Target, a putative N-acetyltransferase from Piroplasmida: MIYSRRANIYDLVSLSDCNLVNVIENYQMKYYFYHLLSWPHLTNITTNNRGRVCGYSMSKLEEDKNKSGHVTAVGVLRSFRNLGIATKVIKQTHNAMNKVYDCDCTYLYVRVTNWAAYSLYKYLGYFVDEVSKEYFHDKEDAYSMKLIFKNNL

Starting minibinder, 89 residues: MSISERIRKKAKKLLELAEKQGDEELTEKAREVLEAVEEYDGMDEDLIDFALERAIKAYEKDREFVEEVLAFLIIMIEELKRKKEEENQ

Modelled complex:
């Protein structure tokens, strides 16, 4: 049985220790702390029936766009992939964006070569809003993907 | 007012709130944070200031959040002090 809940500040240590955060060197602990301080409801984790963290989602609100969220990071422990964990934690985050923060939509950027992530977001109802050429530091293009929330989310 | 002064005032305000409420655990953590920031002149003062502001705003509504912020600040400030000492080597 897999359970989703809001992350608390102590969970940041667990995420780092379990290698769930794939970009620790690029996203130092202070960046994750800032997310939890700013948007307490937009970082969510999944645990198994023994309380072990299996996956997470971290998101923020867009400063430049009214009523818009932004999915910042998603991670799922390798042995728990293909069990719908990413779907579960991202949907909980979408609900919080809509119900707690009054968002109408959310955005994210994904590398055009990352078809696993692209396929996940398409499954979740995202569509490609635009292609940002040379968006990443290594000059790879990004899809800017958007999800518009429905009344029941 | 300097960012260091804002940090100290916010830490002192959290201590006063906890003392007035008689919350011994939060009082001890707030005192420890105040002592840490009194001696601190390192990196990430803007994040420390922001964390204290968020804790003050949440004080009446979410005791667990406030406790978590204070506990994490103690750990974070000590780690930042250690890193600063290493960079000066």
């Amino acid at each position: 049985m897999i359970y989703s809940r809001r992350a608390n500040i102590y969970d940041l240590v667990s995420l780092s220790d379990c290698n769930l955060v794939n970009v620790i060197e690029n996203y130092q602990m202070k960046y994750y702390f800032y997310h939890l301080l700013s948007w307490p409801h937009l970082t969510n984790i999944t645990t198994n029936n023994r309380g072990r963290v299996c996956g997470y989602s971290m998101s923020k609100l867009e400063e430049d766009k009214n009523k818009s969220g932004h999915v910042t990071a998603v991670g799922v422990l390798r042995s728990f992939r293909n069990l719908g964990i990413a779907t579960k934690v991202i949907k909980q985050t979408h609900n919080a964006m809509n119900k707690v923060y009054d968002c109408d939509c959310t955005y994210l950027y994904v590398r055009v070569t990352n078809w696993a992530a692209y396929s996940l977001y398409k499954y979740l109802g995202y569509f490609v809003d635009e292609v940002s050429k040379e968006y990443f530091h290594d000059k790879e293009d990004a899809y800017s993907m958007k999800l518009i929330f429905k009344n029941n989310l | 007012m300097s960012i260091s002064e804002r940090i100290r005032k916010k830490a002192k305000k959290l201590l006063e709130l906890a003392e007035k409420q008689g919350d011994e655990e939060l009082t001890e953590k707030a005192r420890e944070v105040l002592e840490a920031v009194e001696e601190y002149d390192g990196m990430d003062e803007d994040l420390i200031d922001f964390a204290l502001e968020r804790a003050i705003k949440a004080y009446e509504k979410d005791r667990e959040f406030v406790e978590e912020v204070l506990a994490f600040l103690i750990i974070m400030i000590e780690e930042l002090k250690r890193k600063k000492e290493e960079e000066n080597q």

The site is mostly helical. The target's Ile9, Met29, Phe33, Tyr34 and Leu37 form a largely hydrophobic surface, accompanied by the more polar Arg6, Asn8, Tyr10 and Lys30. The binder meets it with helices 3 and 4 and nearby loops.

All structures and outcomes here come from computed models of the complex, not from measurements. Each trial makes changes to the parent sequence, meaning the best binder so far, and is compared with it.

## Trial 1: positions 50, 67, 68 and 76

Q: What happens with p.Phe50His in helix 3 and p.Glu67Ala, p.Glu68Asp and p.Met76Asp in helix 4?

A: The variant scores below the parent sequence and is set aside. It cannot be placed reliably on the target, so only the old contacts offer clues. Binder Phe50 rests against target Tyr34 and Leu37, and binder Met76 against target Phe33, surfaces that probably suit polar replacements poorly. Alanine also cannot make the side-chain hydrogen bond that binder Glu67 offers target Tyr10.

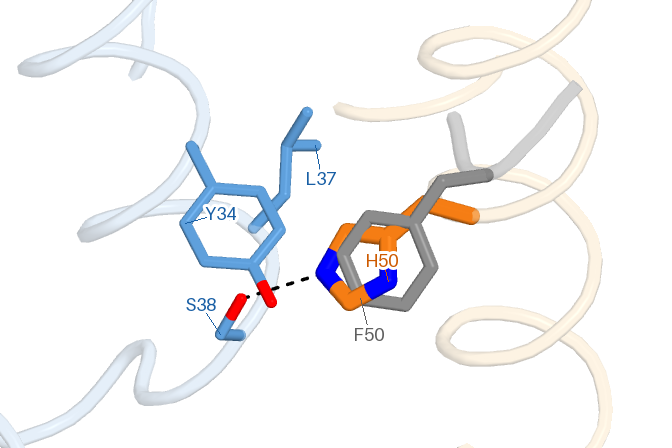
The p.Phe50His change, with the old side chain in gray, the new one in orange, and target Tyr34, Leu37 and Ser38 in blue. The close-ups each come from a single predicted structure, whose polar contacts are dashed; the description keeps to bonds found in a majority of the models.

## Trial 2: positions 50, 54, 67 and 69

Q: How does the binder fare with p.Phe50Ile, p.Arg54His, p.Glu67Asp and p.Val69Thr?

A: Predicted binding is far weaker, and the changes are dropped. In the parent sequence, Phe50, Arg54 and Val69 converge on target Leu37, with the arginine hydrogen bonding to its backbone. No dependable pose emerges, but a shorter histidine and a more polar threonine could plausibly unsettle this cluster.

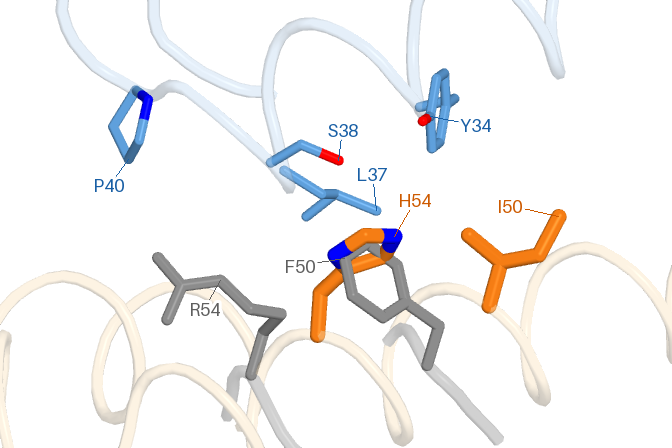
The p.Arg54His and p.Phe50Ile changes beside target Tyr34, Leu37, Ser38 and Pro40.

## Trial 3: positions 51, 54, 68 and 69

Q: What follows from p.Ala51Gln, p.Arg54Leu, p.Glu68Asn and p.Val69Thr?

A: This design ranks far lower, so the parent sequence stays. The new contacts are uncertain. The binder's small Ala51 fits against target Phe33 and Leu37, where glutamine may be too bulky, and a leucine side chain at position 54 cannot donate a hydrogen bond. No single change can be blamed.

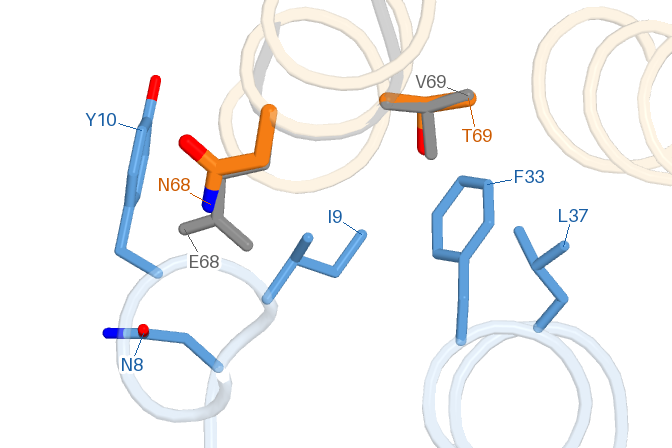
The p.Glu68Asn and p.Val69Thr changes, laid onto the parent sequence's pose, with target Asn8, Ile9, Tyr10, Phe33 and Leu37.

## Trial 4: positions 47, 62, 65 and 72

Q: What is the effect of p.Leu47Asn, p.Asp62Tyr, p.Phe65Trp and p.Phe72Met?

A: Predicted affinity decreases sharply, and the set is discarded. The model gives no trustworthy placement. Beforehand, binder Leu47 lies against target Lys30, Phe33 and Tyr34, packing that polar asparagine may fail to keep. Tryptophan might also crowd the spot where binder Phe65 meets target Leu37.

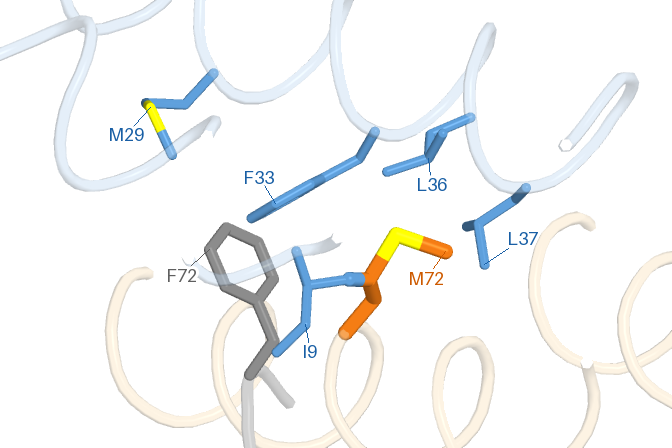
The p.Phe72Met change with target Ile9, Met29, Phe33, Leu36 and Leu37.

## Trial 5: positions 57 and 72

Q: What do p.Lys57Glu in helix 3 and p.Phe72Met in helix 4 do together?

A: The pair scores above the parent sequence and is carried forward. Binder Phe72 contacts target Ile9, Met29 and Phe33; methionine keeps Ile9 and Phe33 but trades Met29 for Leu36 and Leu37. Its flexible chain may follow this hydrophobic surface better than a rigid ring. Binder position 57 has no stable contact before or after, though its charge reversal could contribute. The gain comes even as binder Leu47 and Ala51 lose target Phe33, and binder Glu68 loses target Tyr10.

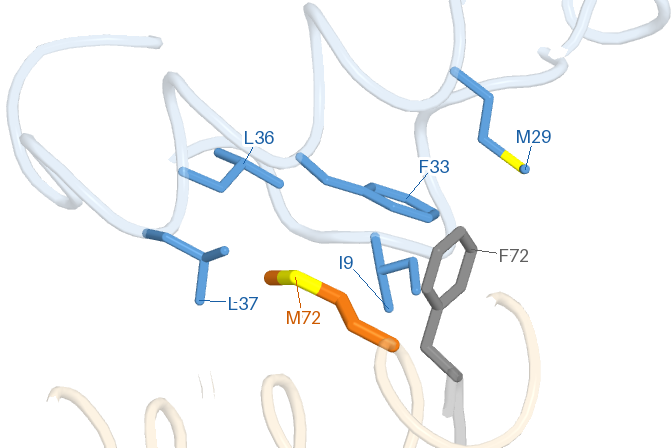
The p.Phe72Met change among target Ile9, Met29, Phe33, Leu36 and Leu37.

## Trial 6: positions 50 and 75

Q: How do p.Phe50Trp and p.Ile75Met affect the design?

A: It ranks much lower, and neither change is kept. Binder Ile75 only grazes target Ile9, Met29 and Phe33, whereas binder Phe50 sits against target Tyr34 and Leu37. The larger tryptophan may not fit there, but without a reliable pose this remains a guess.

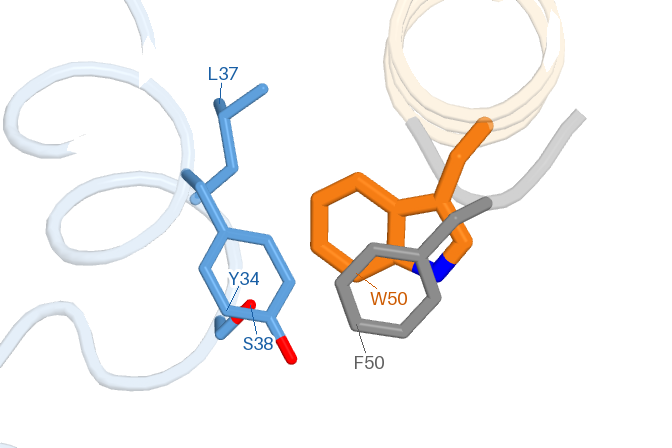
The p.Phe50Trp change next to target Tyr34, Leu37 and Ser38.

## Trial 7: positions 13, 47 and 75

Q: What comes of p.Lys13Arg in helix 1, p.Leu47Phe in helix 3 and p.Ile75Leu in helix 4?

A: Predicted binding is much weaker, leaving the parent sequence in place. Binder Phe47 adds target Phe33, Tyr34 and Leu37 to leucine's contact with Lys30, while binder Leu75 merely brushes target Phe33 and Arg13 makes no lasting contact. Elsewhere, binder Asp62 loses a salt bridge to target Arg6, and binder Met76 leaves target Phe33. Those losses may outweigh the ring's extra packing.

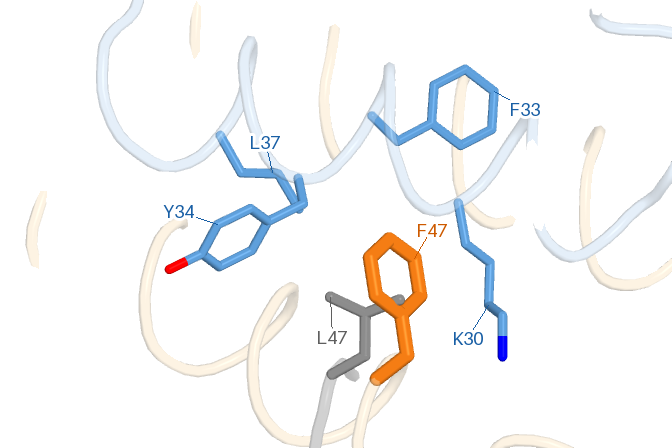
The p.Leu47Phe change with target Lys30, Phe33, Tyr34 and Leu37.

## Trial 8: positions 13, 54, 65 and 72

Q: What happens with p.Lys13Glu, p.Arg54Gln, p.Phe65Ile and p.Met72Phe?

A: The variant scores far below the parent sequence and is dropped. Its position on the target is unresolved. Glutamine may fall short of the target Leu37 backbone that binder Arg54 reaches, and isoleucine may cover target Leu37 and Pro40 less well than binder Phe65. The methionine adopted in trial 5 is also removed.

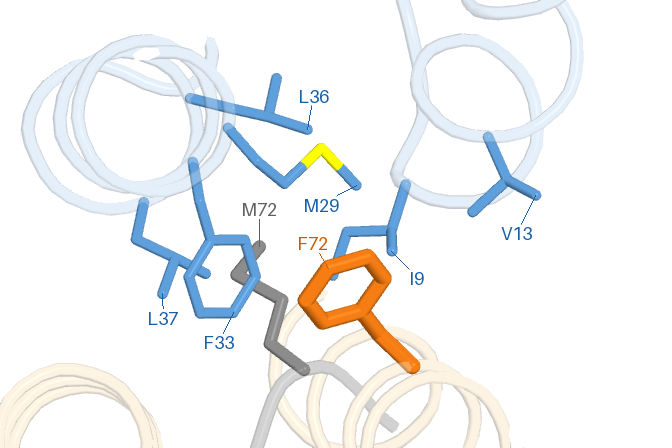
The p.Met72Phe change among target Ile9, Val13, Met29, Phe33, Leu36 and Leu37.

## Trial 9: positions 43, 68 and 75

Q: What results from p.Met43Glu in a loop, with p.Glu68Asn and p.Ile75Leu in helix 4?

A: Predicted affinity increases, and all three changes enter the parent sequence. Binder Asn68 keeps glutamate's contact with target Asn8 and adds a hydrogen bond to the backbone of target Ile9, a role that suits a short amide. Binder Leu75 now settles against target Ile9 and Tyr10, while position 43 still has no stable contact.

Binder Glu64 gains a salt bridge to target Arg6, and binder Ala71 gains packing with target Tyr10. In exchange, binder Asp44 and Leu47 lose packing with target Lys30, as does binder Phe50 with target Tyr34. Helix 4 may be better seated, though Asn68 and Leu75 each appear in an earlier losing set, so context seems to matter.

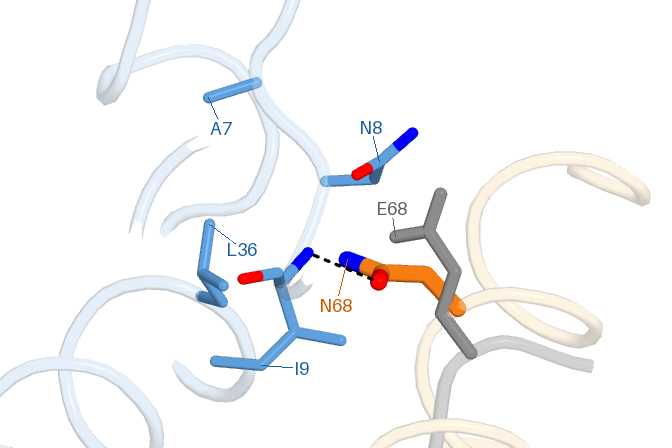
The p.Glu68Asn change beside target Ala7, Asn8, Ile9 and Leu36.

## Trial 10: positions 13, 47, 53 and 76

Q: How does the design respond to p.Lys13Arg, p.Leu47Phe, p.Glu53Asp and p.Met76Leu?

A: It ranks higher and becomes the parent sequence. Where binder Leu47 only skims the surface, Phe47 spreads across target Lys30, Phe33, Tyr34 and Leu37. Binder Leu76 retains target Phe33 and adds Met29. Binder Asp44 regains packing with target Lys30 and binder Glu79 picks up target Met29, although binder Leu75 loses target Tyr10. Binder positions 13 and 53 make no lasting contact.

Phe47 reaches the same residues in trial 7, with the opposite outcome. One possible explanation is that position 76 now stays on target Phe33 alongside it, but the two designs differ elsewhere too.

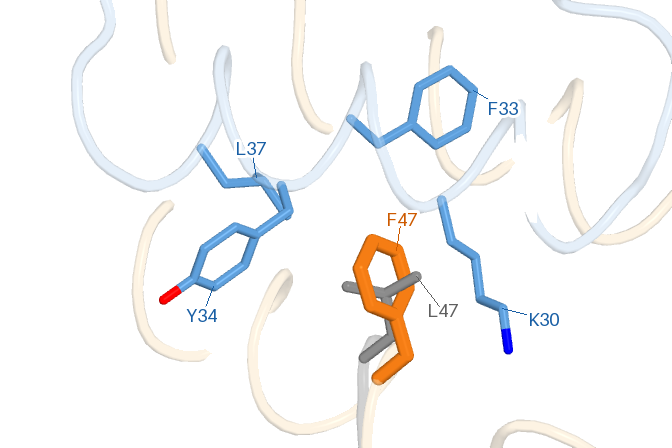
The p.Leu47Phe change beside target Lys30, Phe33, Tyr34 and Leu37.

## Trial 11: positions 49, 59 and 78

Q: What do p.Asp49Glu and p.Tyr59Phe in helix 3 do alongside p.Glu78Asn in helix 4?

A: Predicted binding is about the same, and the parent sequence is retained. None of these positions engages the target steadily with either side chain, which probably explains their tolerance.

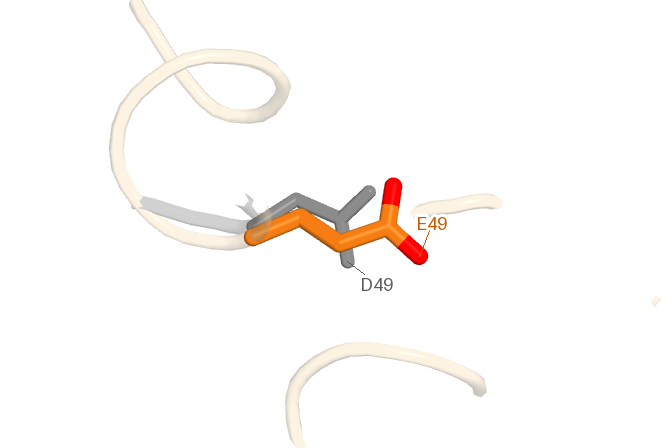
The p.Asp49Glu change, with no target residue close enough to be drawn.

## Trial 12: positions 54, 64 and 80

Q: What is the effect of p.Arg54Met, p.Glu64Ala and p.Leu80Phe?

A: Predicted affinity decreases greatly, so the changes are discarded. Binder Met54 hardly touches target Leu37 and lacks arginine's hydrogen bond to its backbone. Binder Ala64 gives up the salt bridge to target Arg6, and position 80 loses a faint contact with target Asn26. Binder Phe47 also slips off target Lys30. The missing polar links are a likely cause, though neither is tested alone.

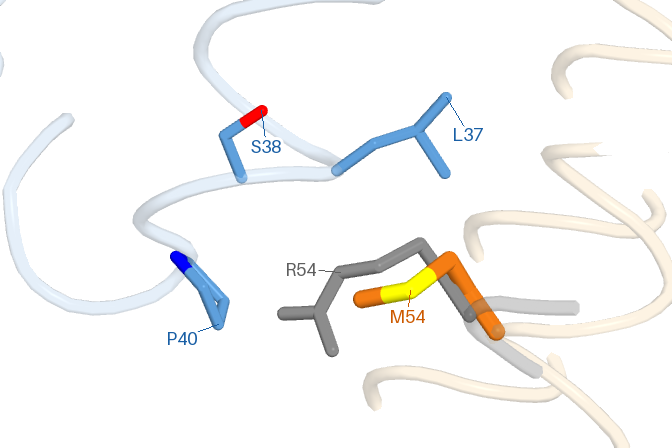
The p.Arg54Met change near target Leu37, Ser38 and Pro40.

## Trial 13: positions 71, 72 and 79

Q: What follows from p.Ala71Pro, p.Met72Ile and p.Glu79Asn, all in helix 4?

A: The result scores far below the parent sequence and is not kept. Binder Pro71 still meets target Tyr10, but proline lacks a backbone amide hydrogen and may strain the helix. Binder Ile72 holds target Ile9, Phe33 and Leu36 while losing Leu37, and the shorter Asn79 only grazes target Met29. Packing also disappears between binder Phe47 and target Lys30, and between binder Leu76 and target Met29.

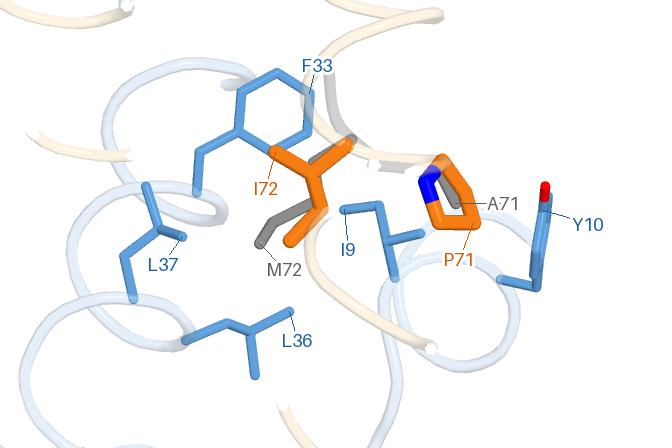
The p.Met72Ile and p.Ala71Pro changes with target Ile9, Tyr10, Phe33, Leu36 and Leu37.

## Trial 14: positions 12 and 46

Q: How does the binder fare with p.Lys12Arg in helix 1 and p.Asp46Glu in helix 3?

A: It ranks roughly level with the parent sequence, which stays. Both changes preserve charge at positions without stable target contacts, so the interface is probably little disturbed.

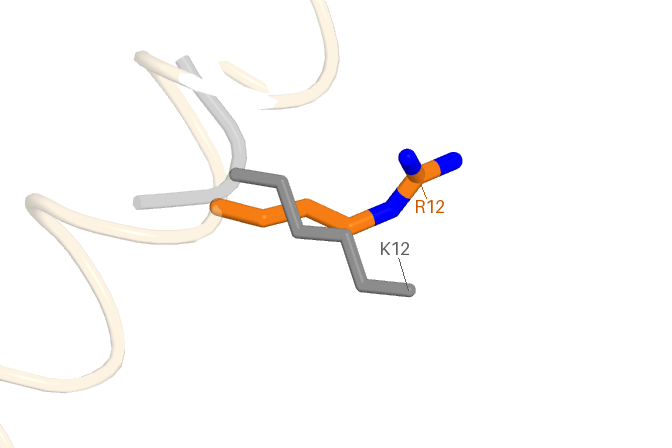
The p.Lys12Arg change, with no target residue near enough to show.

## Trial 15: positions 54, 80 and 83

Q: What comes of p.Arg54Val, p.Leu80His and p.Lys83Glu?

A: Predicted binding is far weaker, and the parent sequence stands. The variant has no convincing pose. Binder Leu80 and Lys83 make only glancing contact with target Asn26 beforehand, so suspicion falls mainly on valine, which cannot replace arginine's hydrogen bond to target Leu37.

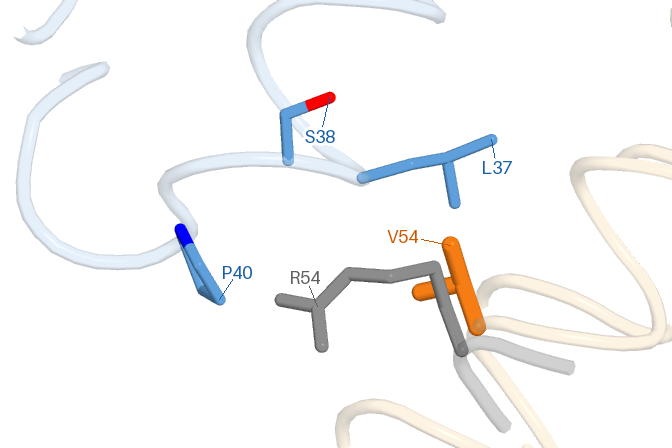
The p.Arg54Val change beside target Leu37, Ser38 and Pro40.

## The final design

The best design comes from trial 10 and ranks far higher than the start. It carries p.Lys13Arg, p.Met43Glu, p.Leu47Phe, p.Glu53Asp, p.Lys57Glu, p.Glu68Asn, p.Phe72Met, p.Ile75Leu and p.Met76Leu.

Final sequence: MSISERIRKKAKRLLELAEKQGDEELTEKAREVLEAVEEYDGEDEDFIDFALDRAIEAYEKDREFVENVLAMLILLIEELKRKKEEENQ

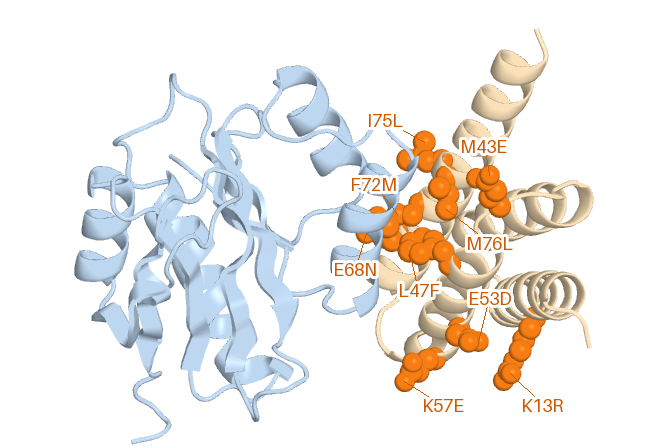
The whole final complex, with the target in pale blue, the binder in pale orange, and side chains that differ from the start as orange spheres.

## What this target wants

The predictions favor hydrophobic cover centered on target Phe33 and Leu37. On the binder, helix 3 supplies aromatic Phe47 and Phe50 and a small Ala51. Helix 4 adds Phe65, Val69 and a flexible Met72, while Ala71, Leu75 and Leu76 extend the cover to target Tyr10, Ile9 and Met29, respectively.

Around this patch, the favored design hydrogen bonds to the target backbone, from binder Arg54 to Leu37 and from binder Asn68 to Ile9. Acidic binder residues meet the target's positive charges, Asp44 pairing with Lys30, and Asp62 and Glu64 with Arg6.

The predictions argue against replacing binder Arg54 or Phe50, since every variant that does so ranks lower. They also suggest avoiding polar side chains at positions 47, 51, 69 and 76, proline within helix 4, and loss of the acid at position 64. Because the changes always come in groups, these preferences are inferences, and a side chain disfavored in one combination can be favored in another.